Editing a nanobody against TsaE

The target was the tRNA threonylcarbamoyladenosine biosynthesis protein TsaE from an unclassified Candidatus Gracilibacteria, and the binder was a 112-residue nanobody. All structures and binding changes described here were computed, not measured in the lab.

Target sequence: MQKNEQIFEISDEKSLENIVPKLKKGDKIFFYGDLGAGKTTFIRAILRKFFDDEKIIVRSPTYTYYQEYGDATHGKVFHFDLYRLDDLENFYLIGGDEIIQNSESIALIEWPEILGDSVQPTKKIFISYDENSGKRIFRIEENQ

Starting nanobody: EVQLVESGGGLVQAGGSLRLSCVASGITLGNGMQAWYRQPPGNERDWVATIVGGDTRYADSVKGRFTVSRDNAKNTLYLQMNSLEPEDTATYYCWDAMNNIWGQGTLVTVSS

The two are predicted to dock like this:
Amino acid sequence: MQKNEQIFEISDEKSLENIVPKLKKGDKIFFYGDLGAGKTTFIRAILRKFFDDEKIIVRSPTYTYYQEYGDATHGKVFHFDLYRLDDLENFYLIGGDEIIQNSESIALIEWPEILGDSVQPTKKIFISYDENSGKRIFRIEENQ
Amino acid sequence: EVQLVESGGGLVQAGGSLRLSCVASGITLGNGMQAWYRQPPGNERDWVATIVGGDTRYADSVKGRFTVSRDNAKNTLYLQMNSLEPEDTATYYCWDAMNNIWGQGTLVTVSS
């Protein structure tokens, strides 16, 4: 079975705009990569393009576990950072399952490993840094 | 051909130890992101541990008992499992994130 994936090599943060995926209602996007690989920076680019608003401030919601973004035109997008969670029950306690089950919501999830098979992503994004080339590599997989 | 091959599973008494190995071929594990997952009989696959760069993270159920590590000279990922409990019974899988490649799994059975 052939994967539906795209691979991009980026050395300039401004070029991220050119590779951001289009979001649709119900998207659950898992972001994989090391600390400092560029997950939050890419999420910032995604949110800015989706809401057509270059002024959106995006930080990883490490202490609050997620941050909500939205307006009347585009609906709601939730940015999760699950790095500090080590028990799936805690994902439920913060209301994460209610957000994920809502077919109108979009979820952008950093450190999704704890979710295991309990949440099926619509996209997976893998971000790594190649020390030899000095470039970041973005692999974007789509489920259909 | 790109493969991850797990080994080291088996039957062990509660309180015992096992070390699982995951040998990669066709890719280099390097400082990349790899993880162990497990699938208990009749259940969904659960996250166990992640190693990425020099950092490790563990599910709460295995903290203090399991250790993930990597030997780049042997291109092998390890899971040291100590103080095993019957609830640890599962098929254990290794996963390489960058290539999204899973191993075939190795069965661990912990008897009381």

Residues are numbered sequentially along each chain, not by an antibody scheme. In the starting model, the binder's CDR1 laid Met33 against target Tyr32, Gly33 and Glu113. CDR2 met target Tyr83, Trp111 and Glu113, while CDR3 gathered around target Phe126. The framework also took part: binder Arg45 formed a salt bridge with target Asp117, binder Trp47 covered target Glu113 and Ile114, and binder Asp60 and Lys63 held target Asp86. In each round, a script made edits to the best design so far.

Round 1. Thr50Ile and Arg57Lys changed two CDR2 residues that shared target Glu113. The threonine had hydrogen-bonded to it, and the arginine had formed a salt bridge with it while lying against target Tyr83 and Trp111. This variant was predicted to bind far less tightly than the starting design. It could not be placed reliably, so its contacts were unknown. Losing a hydroxyl and shortening the positive side chain may have left the glutamate poorly partnered.

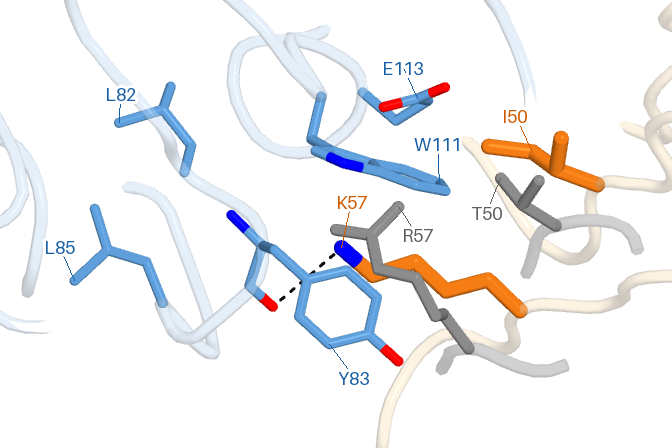
Arg57Lys and Thr50Ile, with old side chains in gray, new ones in orange, and target residues including Tyr83, Trp111 and Glu113 in blue. Only one of the repeated predictions is pictured each time, with dashes for its possible hydrogen bonds; the description keeps to bonds found in a majority of the models.

Round 2. Asp55Ser removed a CDR2 negative charge close to target Asp34, and Asn99His replaced a CDR3 residue that grazed target Arg139. Against the starting design, predicted binding was judged much worse. No dependable pose emerged. Relieving repulsion would ordinarily help, so the old contacts did not explain the loss.

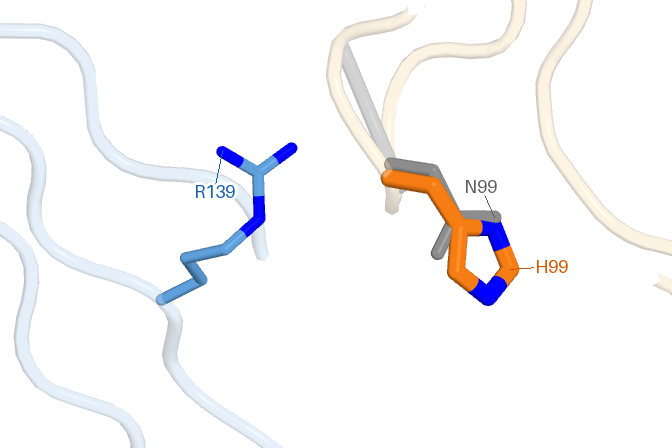
Asn99His beside target Arg139.

Round 3. Asp55Arg reversed the charge near target Asp34, while Trp95Ala removed a CDR3 ring that had rested on target Tyr32 and Phe126. Per the model, the pair probably impaired recognition severely. The binder's placement became uncertain. Stripping away aromatic packing plausibly cost more than any new charge attraction could repay, though neither edit was tested alone.

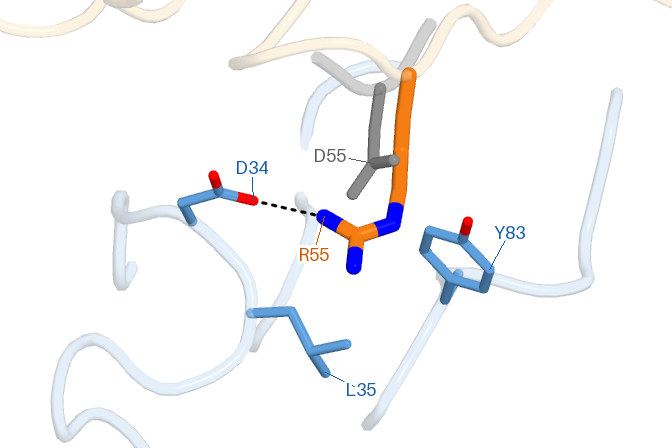
Asp55Arg with target Asp34, Leu35 and Tyr83.

Round 4. Asp55Trp again replaced the neighbor of target Asp34, and Asn100Ser shortened a CDR3 residue that had touched target Phe126 and hydrogen-bonded to target Glu141. The computed verdict was a probable impairment. The tryptophan settled against target Leu35, and the serine kept the hydrogen bond but no longer reached the phenylalanine. That lost packing, or the added bulk in CDR2, may have been responsible.

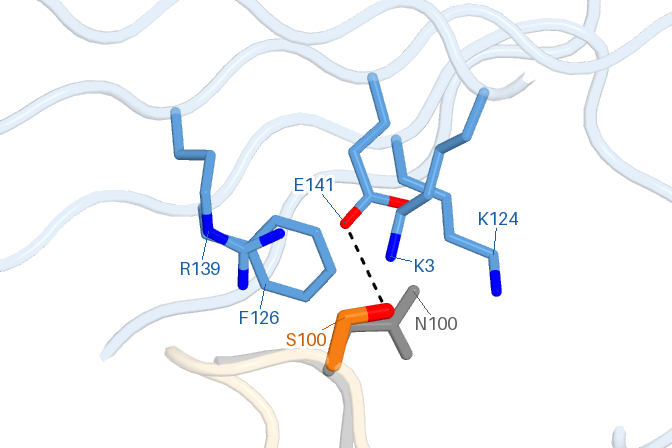
Asn100Ser among target Lys124, Phe126 and Glu141.

Round 5. Arg57Val replaced the arginine spanning target Tyr83, Trp111 and Glu113, and Tyr58Ile changed its neighbor, which only brushed target Asp86. So edited, the binder was expected to bind far less strongly. The model gave no trustworthy arrangement. Valine has neither arginine's reach nor its charge, which made the loss of the salt bridge a likely contributor.

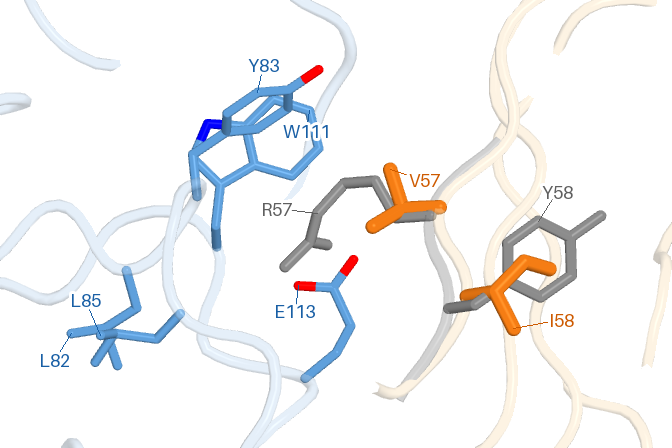
Arg57Val and Tyr58Ile, overlaid on the earlier design's pose, with target Tyr83, Trp111 and Glu113.

Round 6. Val52Ile enlarged a CDR2 residue touching target Asp34 and Trp111. Ala97Ile enlarged a CDR3 residue that had touched target Phe126 and hydrogen-bonded through its backbone to target Arg139. The variant was predicted to bind more tightly than the starting design, and both edits were carried forward. Binder Ile52 lay against target Trp111, and binder Ile97 against target Tyr32. Among other adjustments, binder Tyr37 gained a hydrogen bond to the backbone of target Glu113, while binder Thr50 lost its bond to that residue. One or both isoleucines probably filled space beside the target's aromatic rings more fully.

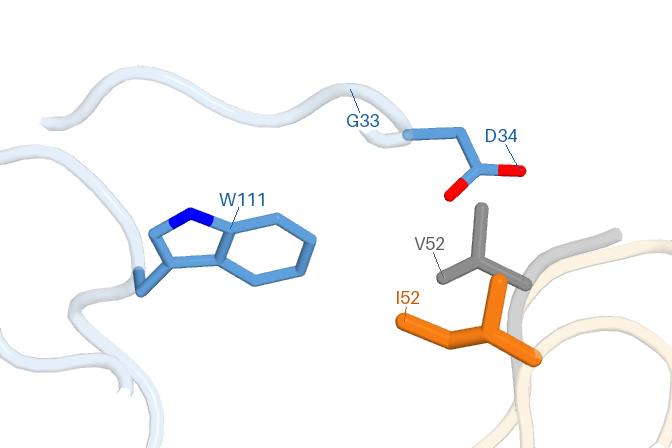
Val52Ile next to target Gly33, Asp34 and Trp111.

Round 7. Met33Gln altered the CDR1 residue now resting on target Gly33 and Asp34, and Asn100Thr altered the partner of target Phe126 and Glu141. Compared with the best design so far, modelled binding was judged worse. Glutamine kept the methionine's contacts, while threonine stayed on the phenylalanine but lost the hydrogen bond to the glutamate. Giving up a polar contact without a replacement may have caused the decline.

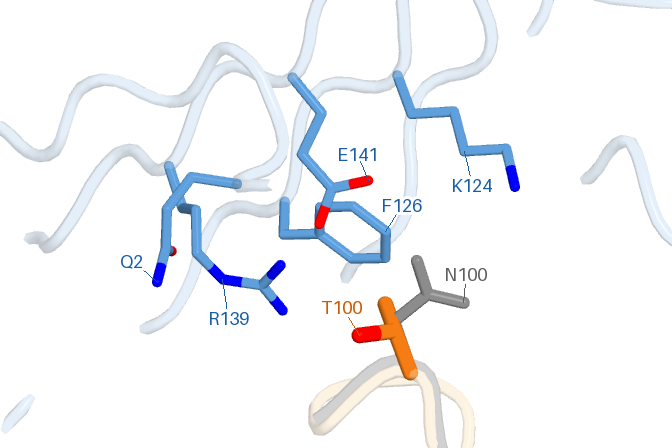
Asn100Thr with target Lys124, Phe126 and Glu141.

Round 8. Arg57Thr shortened a residue that now lay along target Tyr83 and hydrogen-bonded to its backbone, and Ile97Leu reshaped the contact with target Tyr32. According to the model, recognition probably suffered greatly. No pose was reliable enough to interpret. Threonine was presumably too short to reach the target's backbone, although leucine's different branching could also have mattered.

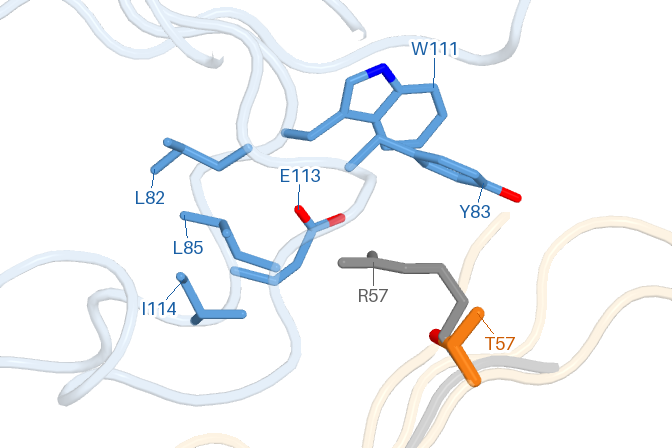
Arg57Thr, superimposed on the earlier design's pose, near target Tyr83, Trp111 and Glu113.

Round 9. Tyr58Ser removed a ring in glancing contact with target Asp86, and Ile97His replaced the hydrocarbon resting on target Tyr32. The prediction was a probable impairment, and a large one. The binding geometry was left unresolved. A polar histidine may have suited the aromatic patch poorly, or the small serine may have given CDR2 less support.

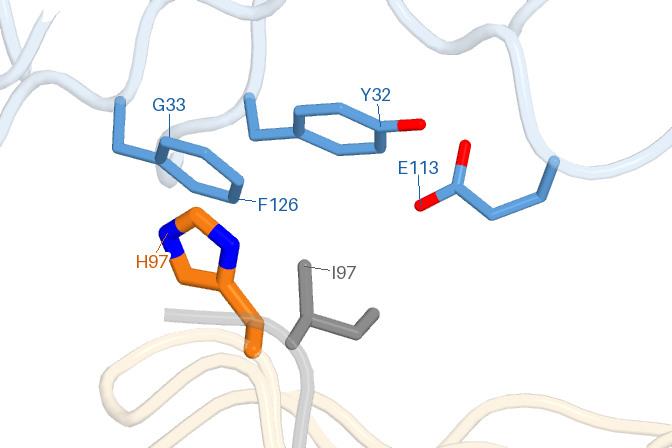
Ile97His, laid onto the earlier design's pose, with target Tyr32, Glu113 and Phe126.

Round 10. Arg57Met put an uncharged chain in place of the partner of target Tyr83, and Ile97Tyr put a ring where isoleucine had met target Tyr32. With these edits, the binder was expected to bind much less strongly. The model could not settle on a placement. Methionine approaches arginine's length but cannot donate its hydrogen bonds, and the tyrosine may have been too bulky.

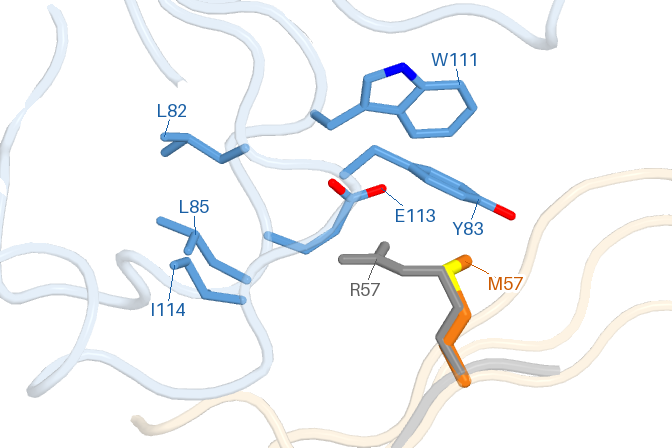
Arg57Met, overlaid on the earlier design's pose, beside target Tyr83, Trp111 and Glu113.

Round 11. Met33Gln, at the contact with target Gly33 and Asp34, was paired with Asn100Asp, where asparagine had met target Phe126 and Glu141. The variant was predicted to bind about as tightly as the best design so far and was not kept. Glutamine again preserved its contacts. Aspartate stayed on the phenylalanine and formed a salt bridge with target Lys124, but sat near the like-charged glutamate. Since round 7 differed only at this position, aspartate appeared preferable to threonine, perhaps because of that bridge.

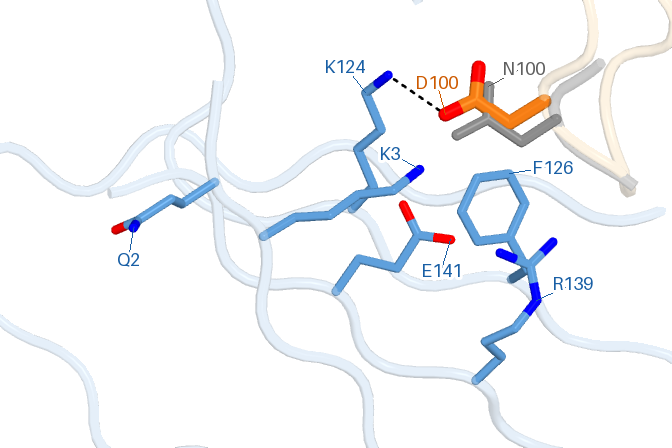
Asn100Asp among target Lys3, Lys124, Phe126 and Glu141.

Round 12. Thr50Tyr and Tyr58Lys changed residues that only skimmed target Glu113 and Asp86, respectively. Set against the best design so far, predicted binding was judged worse. The new tyrosine pressed against the glutamate, and the lysine remained peripheral. Binder Arg57 gained a salt bridge with target Asp86 and a hydrogen bond to the backbone of target Leu85. These gains did not explain the decline, a reminder that added contacts need not mean a better fit.

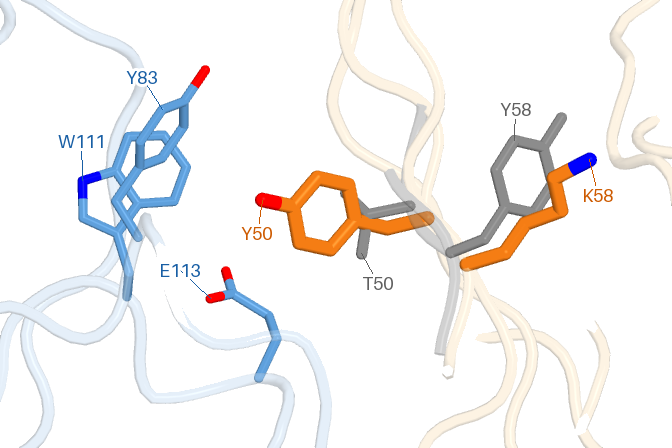
Thr50Tyr and Tyr58Lys with target Tyr83, Trp111 and Glu113.

Round 13. Arg57Lys swapped the positive residue bonded to the backbone of target Tyr83, and Asn99Trp enlarged one that grazed target Arg139. Per the model, the pair probably weakened recognition sharply. The binder shifted: lysine bonded to the backbones of target Leu82 and Leu85, tryptophan made only faint contacts, and binder Tyr37 lost its bond to target Glu113. Charge alone may not have replaced arginine's broad hydrogen-bonding tip, though the tryptophan could also have driven the shift.

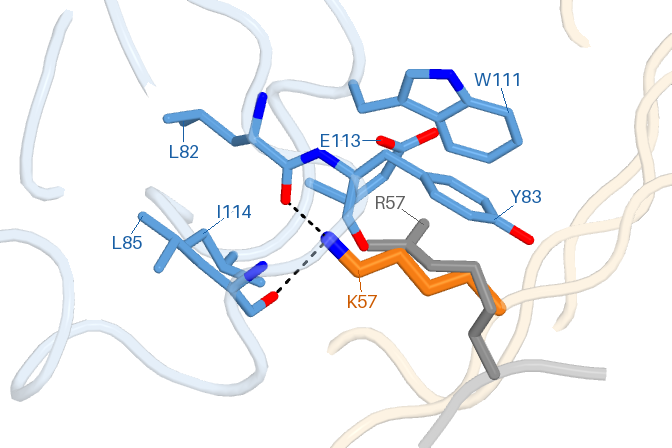
Arg57Lys near target Leu82, Tyr83, Leu85 and Trp111.

Round 14. Tyr58Ile replaced the ring that brushed target Asp86, and Asn100Asp replaced the amide that met target Phe126 and Glu141. The computed verdict was a probable improvement, and both edits were kept. Isoleucine remained at the margin, while aspartate again bridged to target Lys124. On target Asp86, binder Asp60 gained packing and binder Lys63 lost it. The salt bridge and a subtle resettling of CDR2 may both have helped. Each edit had appeared earlier in a discarded pair, showing how one edit can mask another.

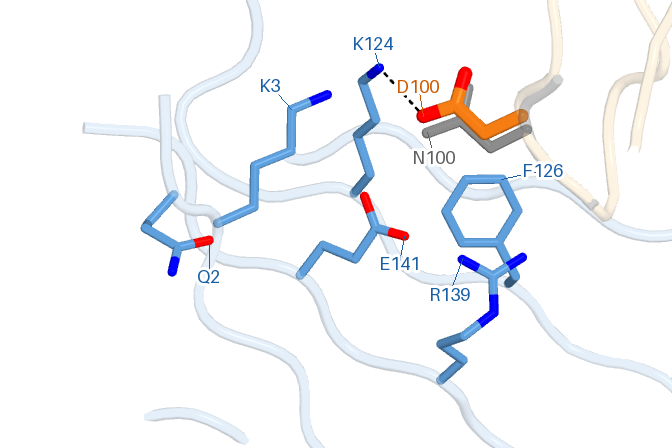
Asn100Asp beside target Lys124, Phe126 and Glu141.

Round 15. Thr50Gly and Ile58Val trimmed residues in light contact with target Glu113 and Asp86, respectively. Edited this way, the binder was expected to bind far less strongly. Glycine made no steady contact, and valine stayed marginal. Binder Arg57 lost its packing on target Tyr83 and a salt bridge to target Glu113, and binder Asp60 lost its backbone bond to target Asp86. The trimmed side chains may have been holding these neighbors in position.

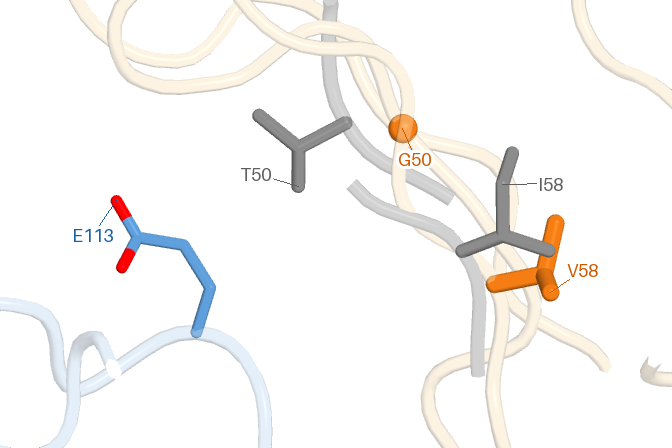
Ile58Val and Thr50Gly with target Glu113.

Round 16. Thr50Glu and Ala59Leu lengthened residues that had scarcely reached target Glu113 and Asp86, respectively. This variant was predicted to bind less tightly than the best design so far. Leucine met target Asp87, and the new glutamate lay against target Glu113. Repulsion between the two glutamates probably outweighed any added packing.

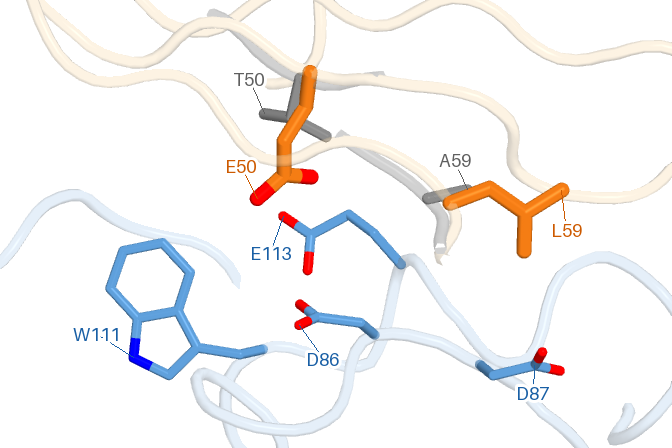
Thr50Glu and Ala59Leu with target Asp86, Asp87 and Glu113.

Round 17. Thr56Glu changed a CDR2 residue with no steady target contact, and Ala59Tyr enlarged the alanine at the edge of target Asp86. Against the best design so far, modelled binding was judged better, and both edits were kept. The glutamate still found no steady partner. The tyrosine lay against target Asp86, Asp87 and Ile114, and hydrogen-bonded to target Asp87 and the backbone of target Leu88. A ring tipped with a hydroxyl seemed well suited to this partly polar patch, although its effect was not separated from the glutamate's.

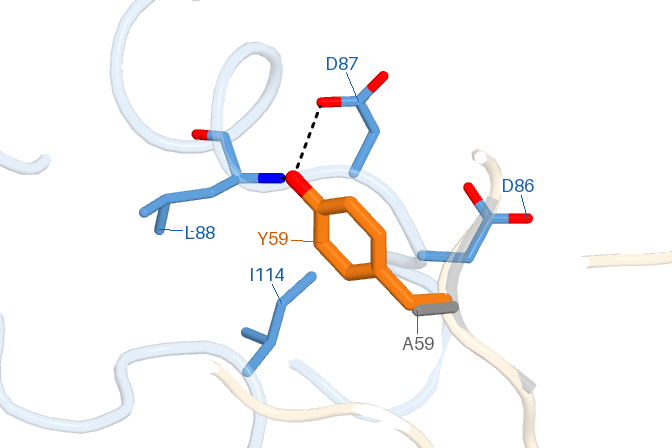
Ala59Tyr among target Asp86, Asp87, Leu88 and Ile114.

The best design overall came from round 17 and carried Val52Ile, Thr56Glu, Tyr58Ile, Ala59Tyr, Ala97Ile and Asn100Asp. It was predicted to bind far better than the starting design, with a confidently modelled interface.

Final nanobody: EVQLVESGGGLVQAGGSLRLSCVASGITLGNGMQAWYRQPPGNERDWVATIIGGDERIYDSVKGRFTVSRDNAKNTLYLQMNSLEPEDTATYYCWDIMNDIWGQGTLVTVSS

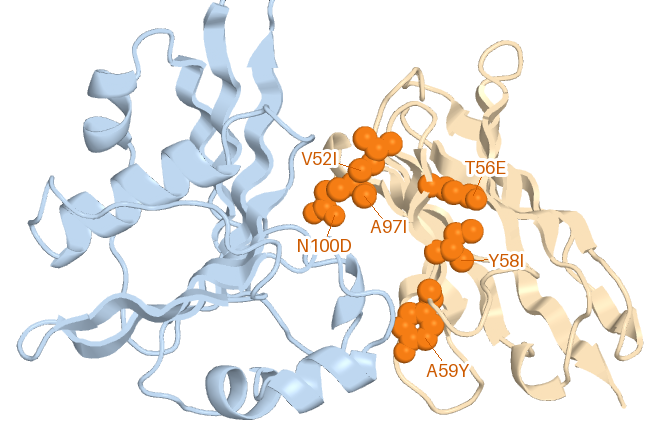
The whole final complex, with the target in pale blue, the binder in pale orange, and side chains that differ from the start as orange spheres.

Against this target, the predictions favored hydrophobic side chains on the aromatic patches: binder Ile52 on target Trp111, and binder Trp95, Ile97 and Met98 around target Tyr32. They also favored specific polar partners: binder Arg57 for target Tyr83 and Glu113, binder Tyr59 for target Asp87 and Leu88, and binder Asp100 for target Lys3 and Lys124. The binder's framework residues Tyr37, Arg45, Trp47, Asp60 and Lys63 carried much of the remaining interface but were never varied.

The predictions disfavored every variant that replaced binder Arg57, Thr50 or Asp55, even though the last two made little favorable contact in the final model. They also disfavored variants that removed the ring of binder Trp95 or exchanged binder Ile97 for leucine, histidine or tyrosine. Because edits came in pairs, these preferences remained inferences, best supported where several different replacements agreed, as they did for keeping the binder's arginine at position 57 and its small, uncharged threonine at position 50.